# Designing an antibody Fv against molybdenum cofactor biosynthesis protein B

Target, molybdenum cofactor biosynthesis protein B: MSDRPFIPVRFAVLTVSDSRTLADDRSGDTLAARIETAGHVLADRRIVGDDRTAIAETVKAWCGDDAIDVVVTTGGTGFTGRDVTPEAIEPLFDKRMDGFSAIFHRISFEKIGTSTVQSRATAGLVGKTFVFVLPGSPGACKDGWDGIIAQQFDYRHMPCNFVEIMPRLDEHLKRNA

Starting Fv, with heavy and light chains each numbered sequentially: VH: QVQLQESGPGLVKPSETLSLTCTVSGSSLSTNAVHWVRQPPGKGLEGLGVIYGLGVTRYNSALMSRVTISKDNSKSQVSLKMSSLTAADTAVYYCARQGTVNKLDVWGQGTTVTVSS VL: DIQMTQSPSSLSASLGDRVTISCSASQGVSKLVNWYQQKPDGTVKLLIYYTSRLESGVPSRFSGSGSGTDYTLTISSLQPEDIATYYCQQSYNGLATFGGGTKLEIK

The two are predicted to dock like this:
Amino acid sequence: MSDRPFIPVRFAVLTVSDSRTLADDRSGDTLAARIETAGHVLADRRIVGDDRTAIAETVKAWCGDDAIDVVVTTGGTGFTGRDVTPEAIEPLFDKRMDGFSAIFHRISFEKIGTSTVQSRATAGLVGKTFVFVLPGSPGACKDGWDGIIAQQFDYRHMPCNFVEIMPRLDEHLKRNA
Amino acid sequence: QVQLQESGPGLVKPSETLSLTCTVSGSSLSTNAVHWVRQPPGKGLEGLGVIYGLGVTRYNSALMSRVTISKDNSKSQVSLKMSSLTAADTAVYYCARQGTVNKLDVWGQGTTVTVSS
Amino acid sequence: DIQMTQSPSSLSASLGDRVTISCSASQGVSKLVNWYQQKPDGTVKLLIYYTSRLESGVPSRFSGSGSGTDYTLTISSLQPEDIATYYCQQSYNGLATFGGGTKLEIK
Repeated sequence: MSDRPFIPVRFAVLTVSDSRTLADDRSGDTLAARIETAGHVLADRRIVGDDRTAIAETVKAWCGDDAIDVVVTTGGTGFTGRDVTPEAIEPLFDKRMDGFSAIFHRISFEKIGTSTVQSRATAGLVGKTFVFVLPGSPGACKDGWDGIIAQQFDYRHMPCNFVEIMPRLDEHLKRNA
Repeated sequence: QVQLQESGPGLVKPSETLSLTCTVSGSSLSTNAVHWVRQPPGKGLEGLGVIYGLGVTRYNSALMSRVTISKDNSKSQVSLKMSSLTAADTAVYYCARQGTVNKLDVWGQGTTVTVSS
Repeated sequence: DIQMTQSPSSLSASLGDRVTISCSASQGVSKLVNWYQQKPDGTVKLLIYYTSRLESGVPSRFSGSGSGTDYTLTISSLQPEDIATYYCQQSYNGLATFGGGTKLEIK
């Protein structure tokens, strides 16, 4: 039989907000609780303001950390002047995961209709690190996690999951080593 | 600032059910997992199980038929129940909070339980 | 469940000695190994997490290393306050599984 073991994945969570602290960050709490309850590892958790440089520097540092497999951010994805998270993170992508945005908005549309277009959920690969950018509400965090991320980072999920390919993300760099 | 304190009976009889409480302050049970760990006299630490922020539990397979962990978020309390006690269940019982990277970063003082007729 | 085999079970060393304690997991645990110190009064304290990361307030003479199934705790220069029992613990599968412990005494 093809039953696979569960393999823990190491997640870092970034809340992008000018106003929240760990005491009142419901979106970060939603992600942290889901990560640990699924049997994954919450490797780090931070809050930074709506500052393009601070966001990019935090995510870059995590992408260079061998102890972190996946980064999930929440907040800063709207269309106001303060919303800069996609602009901070998307330039870092080696590969853009267009399918994430498409499926997120499909799930979100079923709940809030055309209001879903007011957010810019995005994802991609930076080196060996997956990065997911979610809207800043607890509901959007539930949609992104429960609808997509939970399944794709479960080694038991069929027909395909990202855990299967994690050992191969840098295989092209090892040919001359 | 985060503190955990175990409480419960120090002496219980064989075949009875042990009931212990861990009171948590300075940390939210809705987000942080809490572990129960015991130590029989002269022996090592033995993890009994964990309850996560969303209420899911996982148990040591050797003990899972006898152990139940539950919590009451409003009282900031985590409970351990262990049925069918024997003298082998005599131990110091600790609760511990799970921090990032699954570390057990804050421990209670422990409470001694003696199982004797 | 994952088994953690810790050696030695007891150790006697002189002040200033370098002390090494070993821990072996029954399967790979992706560096999710922590080390704890238990003082004679029963107090348990986290020393090292994720193989090699030092918990805040822990002296720098403590260090950890390892990968795969094999992990070590090192005390570079033994001090009188290091009299304790030391435990490794895997945190890979959500359960806290401990090694058998190493009782450290000073000659």

All structures and binding outcomes here are computed, and none has been measured.

## The heavy-chain loops and light CDR1

After heavy L to M at position 54 and heavy V to L at position 101, how well does the Fv bind?

Prediction: Probably better, and this mutant becomes the incumbent, the design on which further substitutions are made. Heavy L101 keeps the backbone hydrogen bond to target L42 and the packing on A43, and its longer side chain also reaches A67. Heavy M54 rests on target A33 alone, where leucine also met R34 and T37. Elsewhere, heavy Y52 leaves target T37, heavy T100 meets target A43, and light K31 and R53 gain salt bridges to target D66. Either substitution could be responsible.

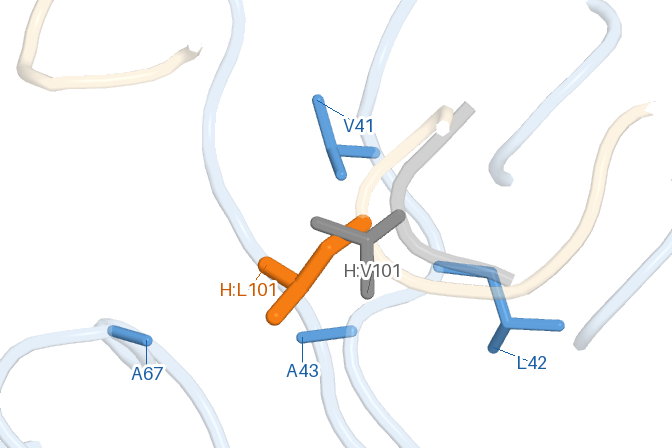
Heavy V to L at position 101, with the old side chain gray, the new one orange, and target V41, L42, A43 and A67 blue. Dashes in these pictures mark polar contacts in a single prediction; only those that persist from model to model count as bonds in the text.

Would heavy Y to H at position 52 and heavy T to M at position 100 improve, impair or maintain binding?

Prediction: They likely impair it greatly, so the incumbent stays. Heavy Y52 had rested against target E36, and heavy T100 against target A43. The mutant cannot be placed reliably, so lost ring surface or crowding by methionine are only possibilities.

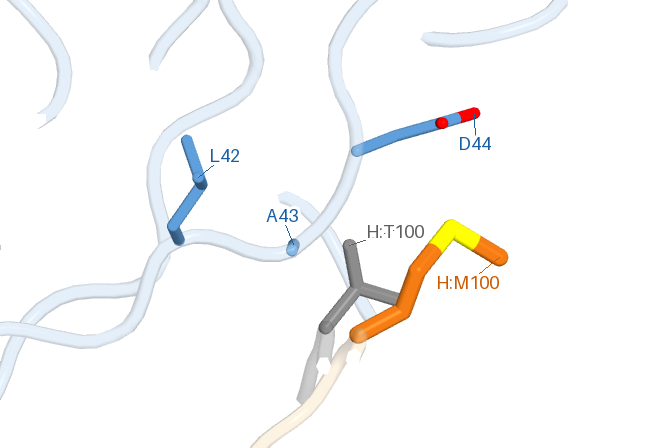
Heavy T to M at position 100, overlaid on the earlier pose beside target L42, A43 and D44.

How do heavy T to E at position 100 and light S to N at position 30 alter the interaction?

Prediction: The modelled interaction is sharply diminished, and neither is kept. Light S30 only grazed target R10, while heavy T100 lay on target A43. No dependable pose emerges, but glutamate may be repelled by the neighbouring target D44.

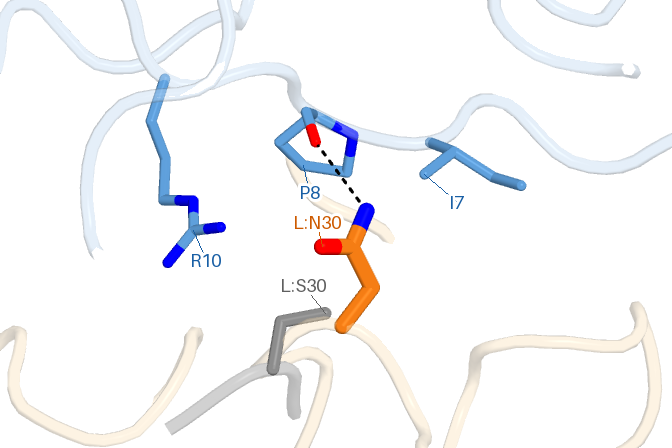
Light S to N at position 30, near target I7, P8 and R10.

Do heavy T to F at position 100 and light L to I at position 32 strengthen, weaken or preserve binding?

Prediction: They weaken it severely, by this estimate, and the incumbent stands. The new contacts are uncertain. A phenyl ring may not fit where heavy T100 met target A43, and isoleucine's earlier branching may disturb the fit of light L32 on target V41.

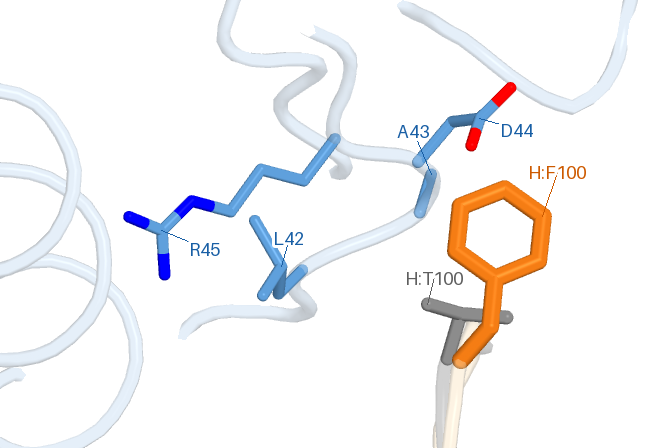
Heavy T to F at position 100, overlaid on the earlier pose beside target L42, A43, D44 and R45.

## Light CDR2 and the target's acidic loop

Which way does affinity move with light Y to H at position 50 and light R to H at position 53?

Prediction: Steeply downward in the model, and both are dropped. Light Y50 lay against target R10 and A67 and hydrogen-bonded to R10 and the D66 backbone. Light R53 formed salt bridges with target D65 and D66. The mutant has no trustworthy pose, but histidine, shorter and mostly neutral, seems a poor replacement in either role.

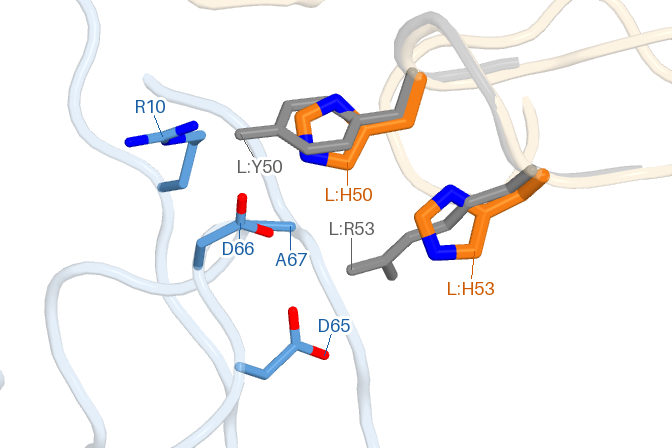
Light Y to H at position 50 and R to H at position 53, overlaid on the earlier pose beside target R10, D65, D66 and A67.

## The target's helix and the adjoining loop

After heavy T to N at position 31 and heavy L to A at position 101, how well does the Fv bind?

Prediction: Probably far less well, so the incumbent remains. Heavy N31 packs against and hydrogen-bonds to target D29, which threonine only brushed. Heavy A101 keeps the backbone bond to target L42 but loses A43 and A67. The pose shifts, heavy T100 leaves target A43, and the light-chain salt bridges to target D66 break. The new hydrogen bond apparently cannot offset these losses.

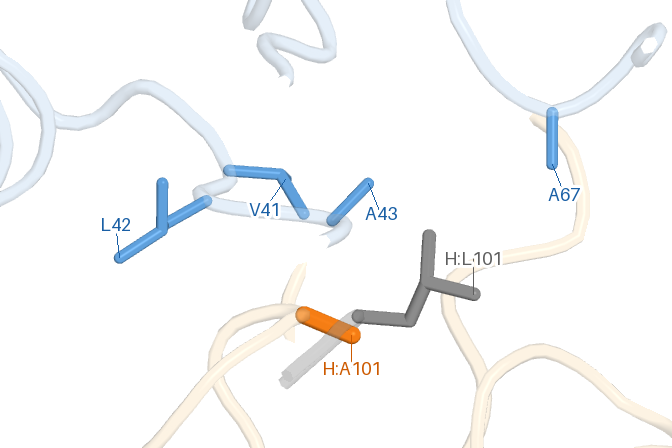
Heavy L to A at position 101, near target V41, L42, A43 and A67.

Would heavy Y to T at position 52 and light L to F at position 32 improve, impair or maintain binding?

Prediction: They likely impair it badly, and neither carries forward. Threonine may be too short to replace heavy Y52 on target E36, and phenylalanine too bulky to replace light L32 on target V41. Without a reliable pose, both explanations are tentative.

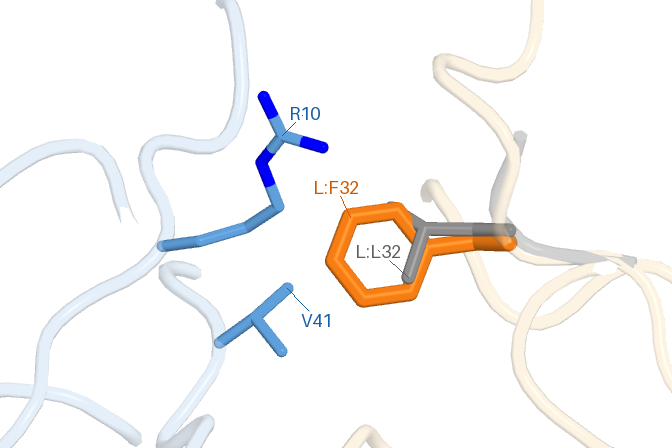
Light L to F at position 32, overlaid on the earlier pose beside target R10 and V41.

How do heavy G to I at position 53 and light S to N at position 30 alter the interaction?

Prediction: The computed interaction is enhanced, giving a new incumbent. Heavy G53 had no lasting contact, whereas isoleucine settles on target A33 in the helix. Light N30 just skims target R10, as serine did. The added hydrophobic contact is the likelier cause, though it is not tested alone. Tolerance of light N30 here also suggests that heavy E100 drove the earlier loss.

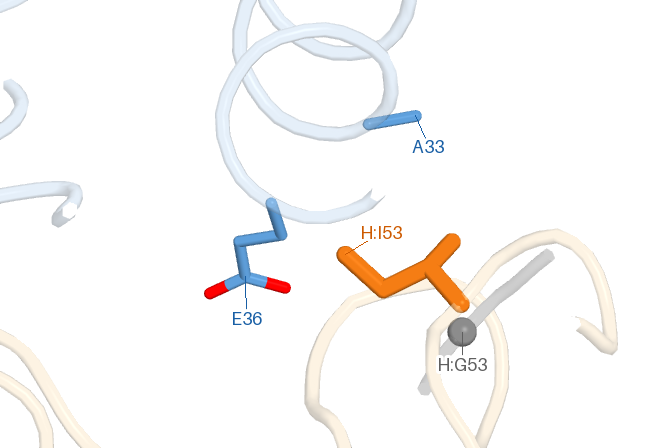
Heavy G to I at position 53, near target A33 and E36.

## The CDR2 loops and their neighbours

Do heavy Y to H at position 52 and light Y to M at position 50 strengthen, weaken or preserve binding?

Prediction: They weaken it, by this estimate, and are set aside. Heavy H52 scarcely reaches target E36, where tyrosine packed. Light M50 still lies on target R10 and A67 but lacks tyrosine's hydrogen bonds. Light L32 gains target R10, while heavy L101 loses target A67 and light K31 loses its bridge to target D66. A six-membered ring may fill each site better.

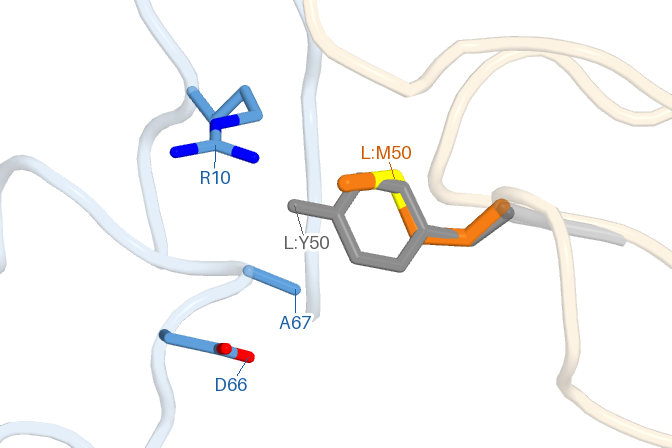
Light Y to M at position 50, near target R10, D66 and A67.

Which way does affinity move with heavy M to D at position 54 and light Y to F at position 50?

Prediction: Upward, as modelled, and this mutant becomes the incumbent. Heavy D54 keeps the contact with target A33 and adds a hydrogen bond to T37. Light F50 gives up tyrosine's hydrogen bonds but sits against target R10, D66 and A67, suggesting that the ring matters more than the hydroxyl. Heavy Q98 also gains a hydrogen bond to target E36, and light L32 gains packing on target R10. The credit cannot be divided between the substitutions.

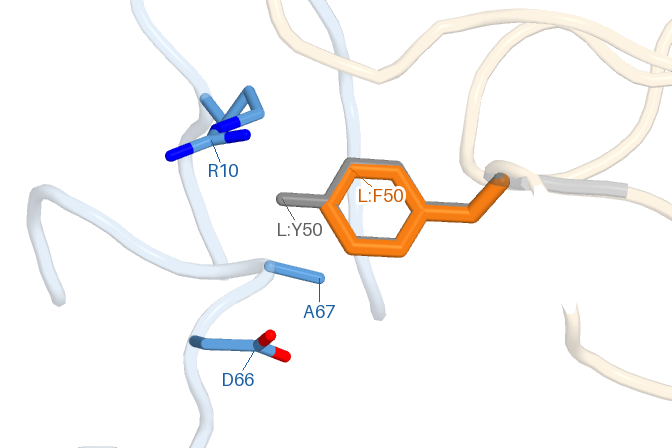
Light Y to F at position 50, near target R10, D66 and A67.

After heavy R to H at position 58 and light Y to P at position 92, how well does the Fv bind?

Prediction: Probably less well, so the incumbent holds. Heavy R58 hydrogen-bonded to the backbone of target T37, a residue the shorter histidine hardly reaches. Light P92 loses tyrosine's packing on target P8. Light N30 gains a hydrogen bond to target R10, seemingly too little to compensate.

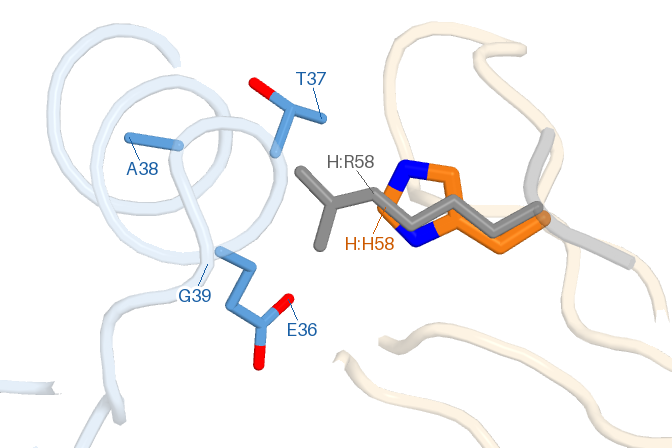
Heavy R to H at position 58, near target E36, T37, A38 and G39.

## Heavy CDR3 and the surface around target R10

Would heavy T to D at position 100 and light F to Y at position 50 improve, impair or maintain binding?

Prediction: They likely impair it greatly, and both are discarded. Heavy T100 lay against target A43 and D44, and light F50 against target R10, D66 and A67. The mutant's pose is unresolved. Because earlier incumbents carried light Y50, suspicion falls on the aspartate, which would put a negative charge beside target D44.

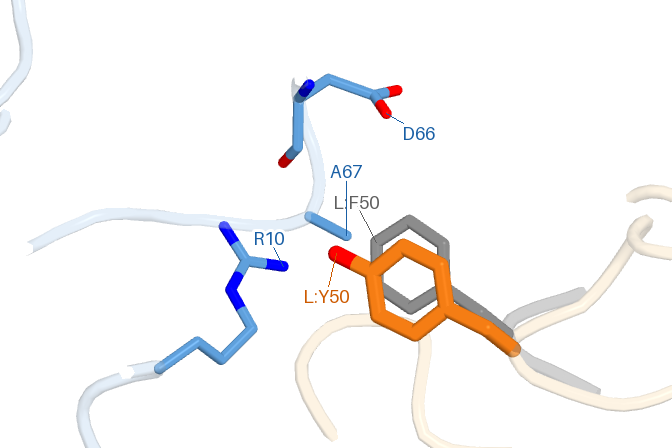
Light F to Y at position 50, overlaid on the earlier pose beside target R10, D66 and A67.

How do heavy L to I at position 101 and light F to W at position 50 alter the interaction?

Prediction: The interaction is expected to be much diminished, leaving the incumbent in place. Heavy L101 and light F50 both touched target A67, so altered branching or a larger ring could crowd that shared spot. No credible pose is available to confirm this.

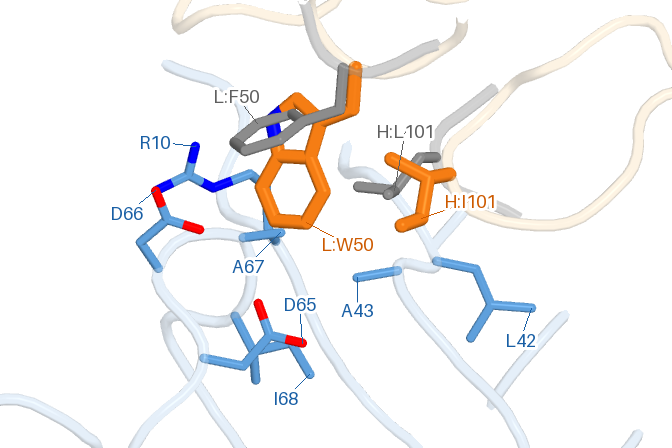
Heavy L to I at position 101 and light F to W at position 50, overlaid on the earlier pose beside target R10, L42, A43, D66 and A67.

Do heavy D to S at position 54 and light L to Y at position 32 strengthen, weaken or preserve binding?

Prediction: They weaken it severely, by this estimate, and are not kept. Heavy S54 retains the hydrogen bond to target T37 but leaves A33. Light Y32 meets target R10 and V41, as leucine did. The pose shifts, however, parting heavy V56 and R58 from target T37 and heavy Q98 from target E36. The larger ring may push the Fv out of register, though serine could contribute.

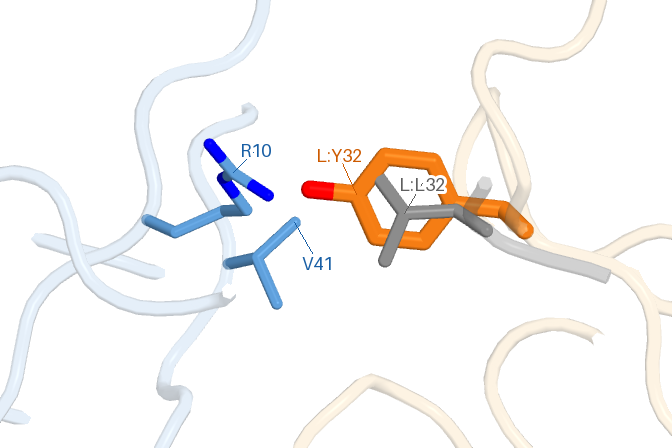
Light L to Y at position 32, near target R10 and V41.

## The whole interface

The best design carries heavy I53, D54 and L101 with light N30 and F50. It is predicted to bind far better than the start, with a confidently modelled interface.

Its sequence: VH: QVQLQESGPGLVKPSETLSLTCTVSGSSLSTNAVHWVRQPPGKGLEGLGVIYIDGVTRYNSALMSRVTISKDNSKSQVSLKMSSLTAADTAVYYCARQGTLNKLDVWGQGTTVTVSS VL: DIQMTQSPSSLSASLGDRVTISCSASQGVNKLVNWYQQKPDGTVKLLIYFTSRLESGVPSRFSGSGSGTDYTLTISSLQPEDIATYYCQQSYNGLATFGGGTKLEIK

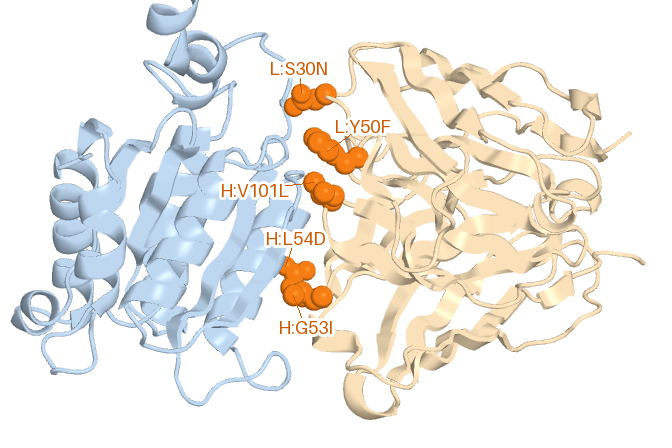
The final complex, with the target pale blue, the binder pale orange and side chains that differ from the start as orange spheres.

Along the target's helix, the predictions favor heavy Y52 on target E36, hydrophobic heavy I53 on target A33, and heavy V56 on target T37. Polar heavy D54, R58 and Q98 supply hydrogen bonds there. Along target V41 to D44, they favor small, neutral heavy T100, heavy N102 on target V41, and heavy L101, which combines a backbone hydrogen bond with hydrophobic packing.

On the light chain, they favor leucine at 32 for target R10 and V41, a phenyl ring at 50 for target R10, D66 and A67, arginine at 53 for acidic target D65 and D66, and tyrosine at 92 for target P8.

They disfavor bulky or acidic residues at heavy 100, alanine or isoleucine at heavy 101, smaller residues at heavy 52, aromatics or isoleucine at light 32, and histidine, methionine or tryptophan at light 50. Because substitutions always come in pairs here, each single-position preference remains an inference.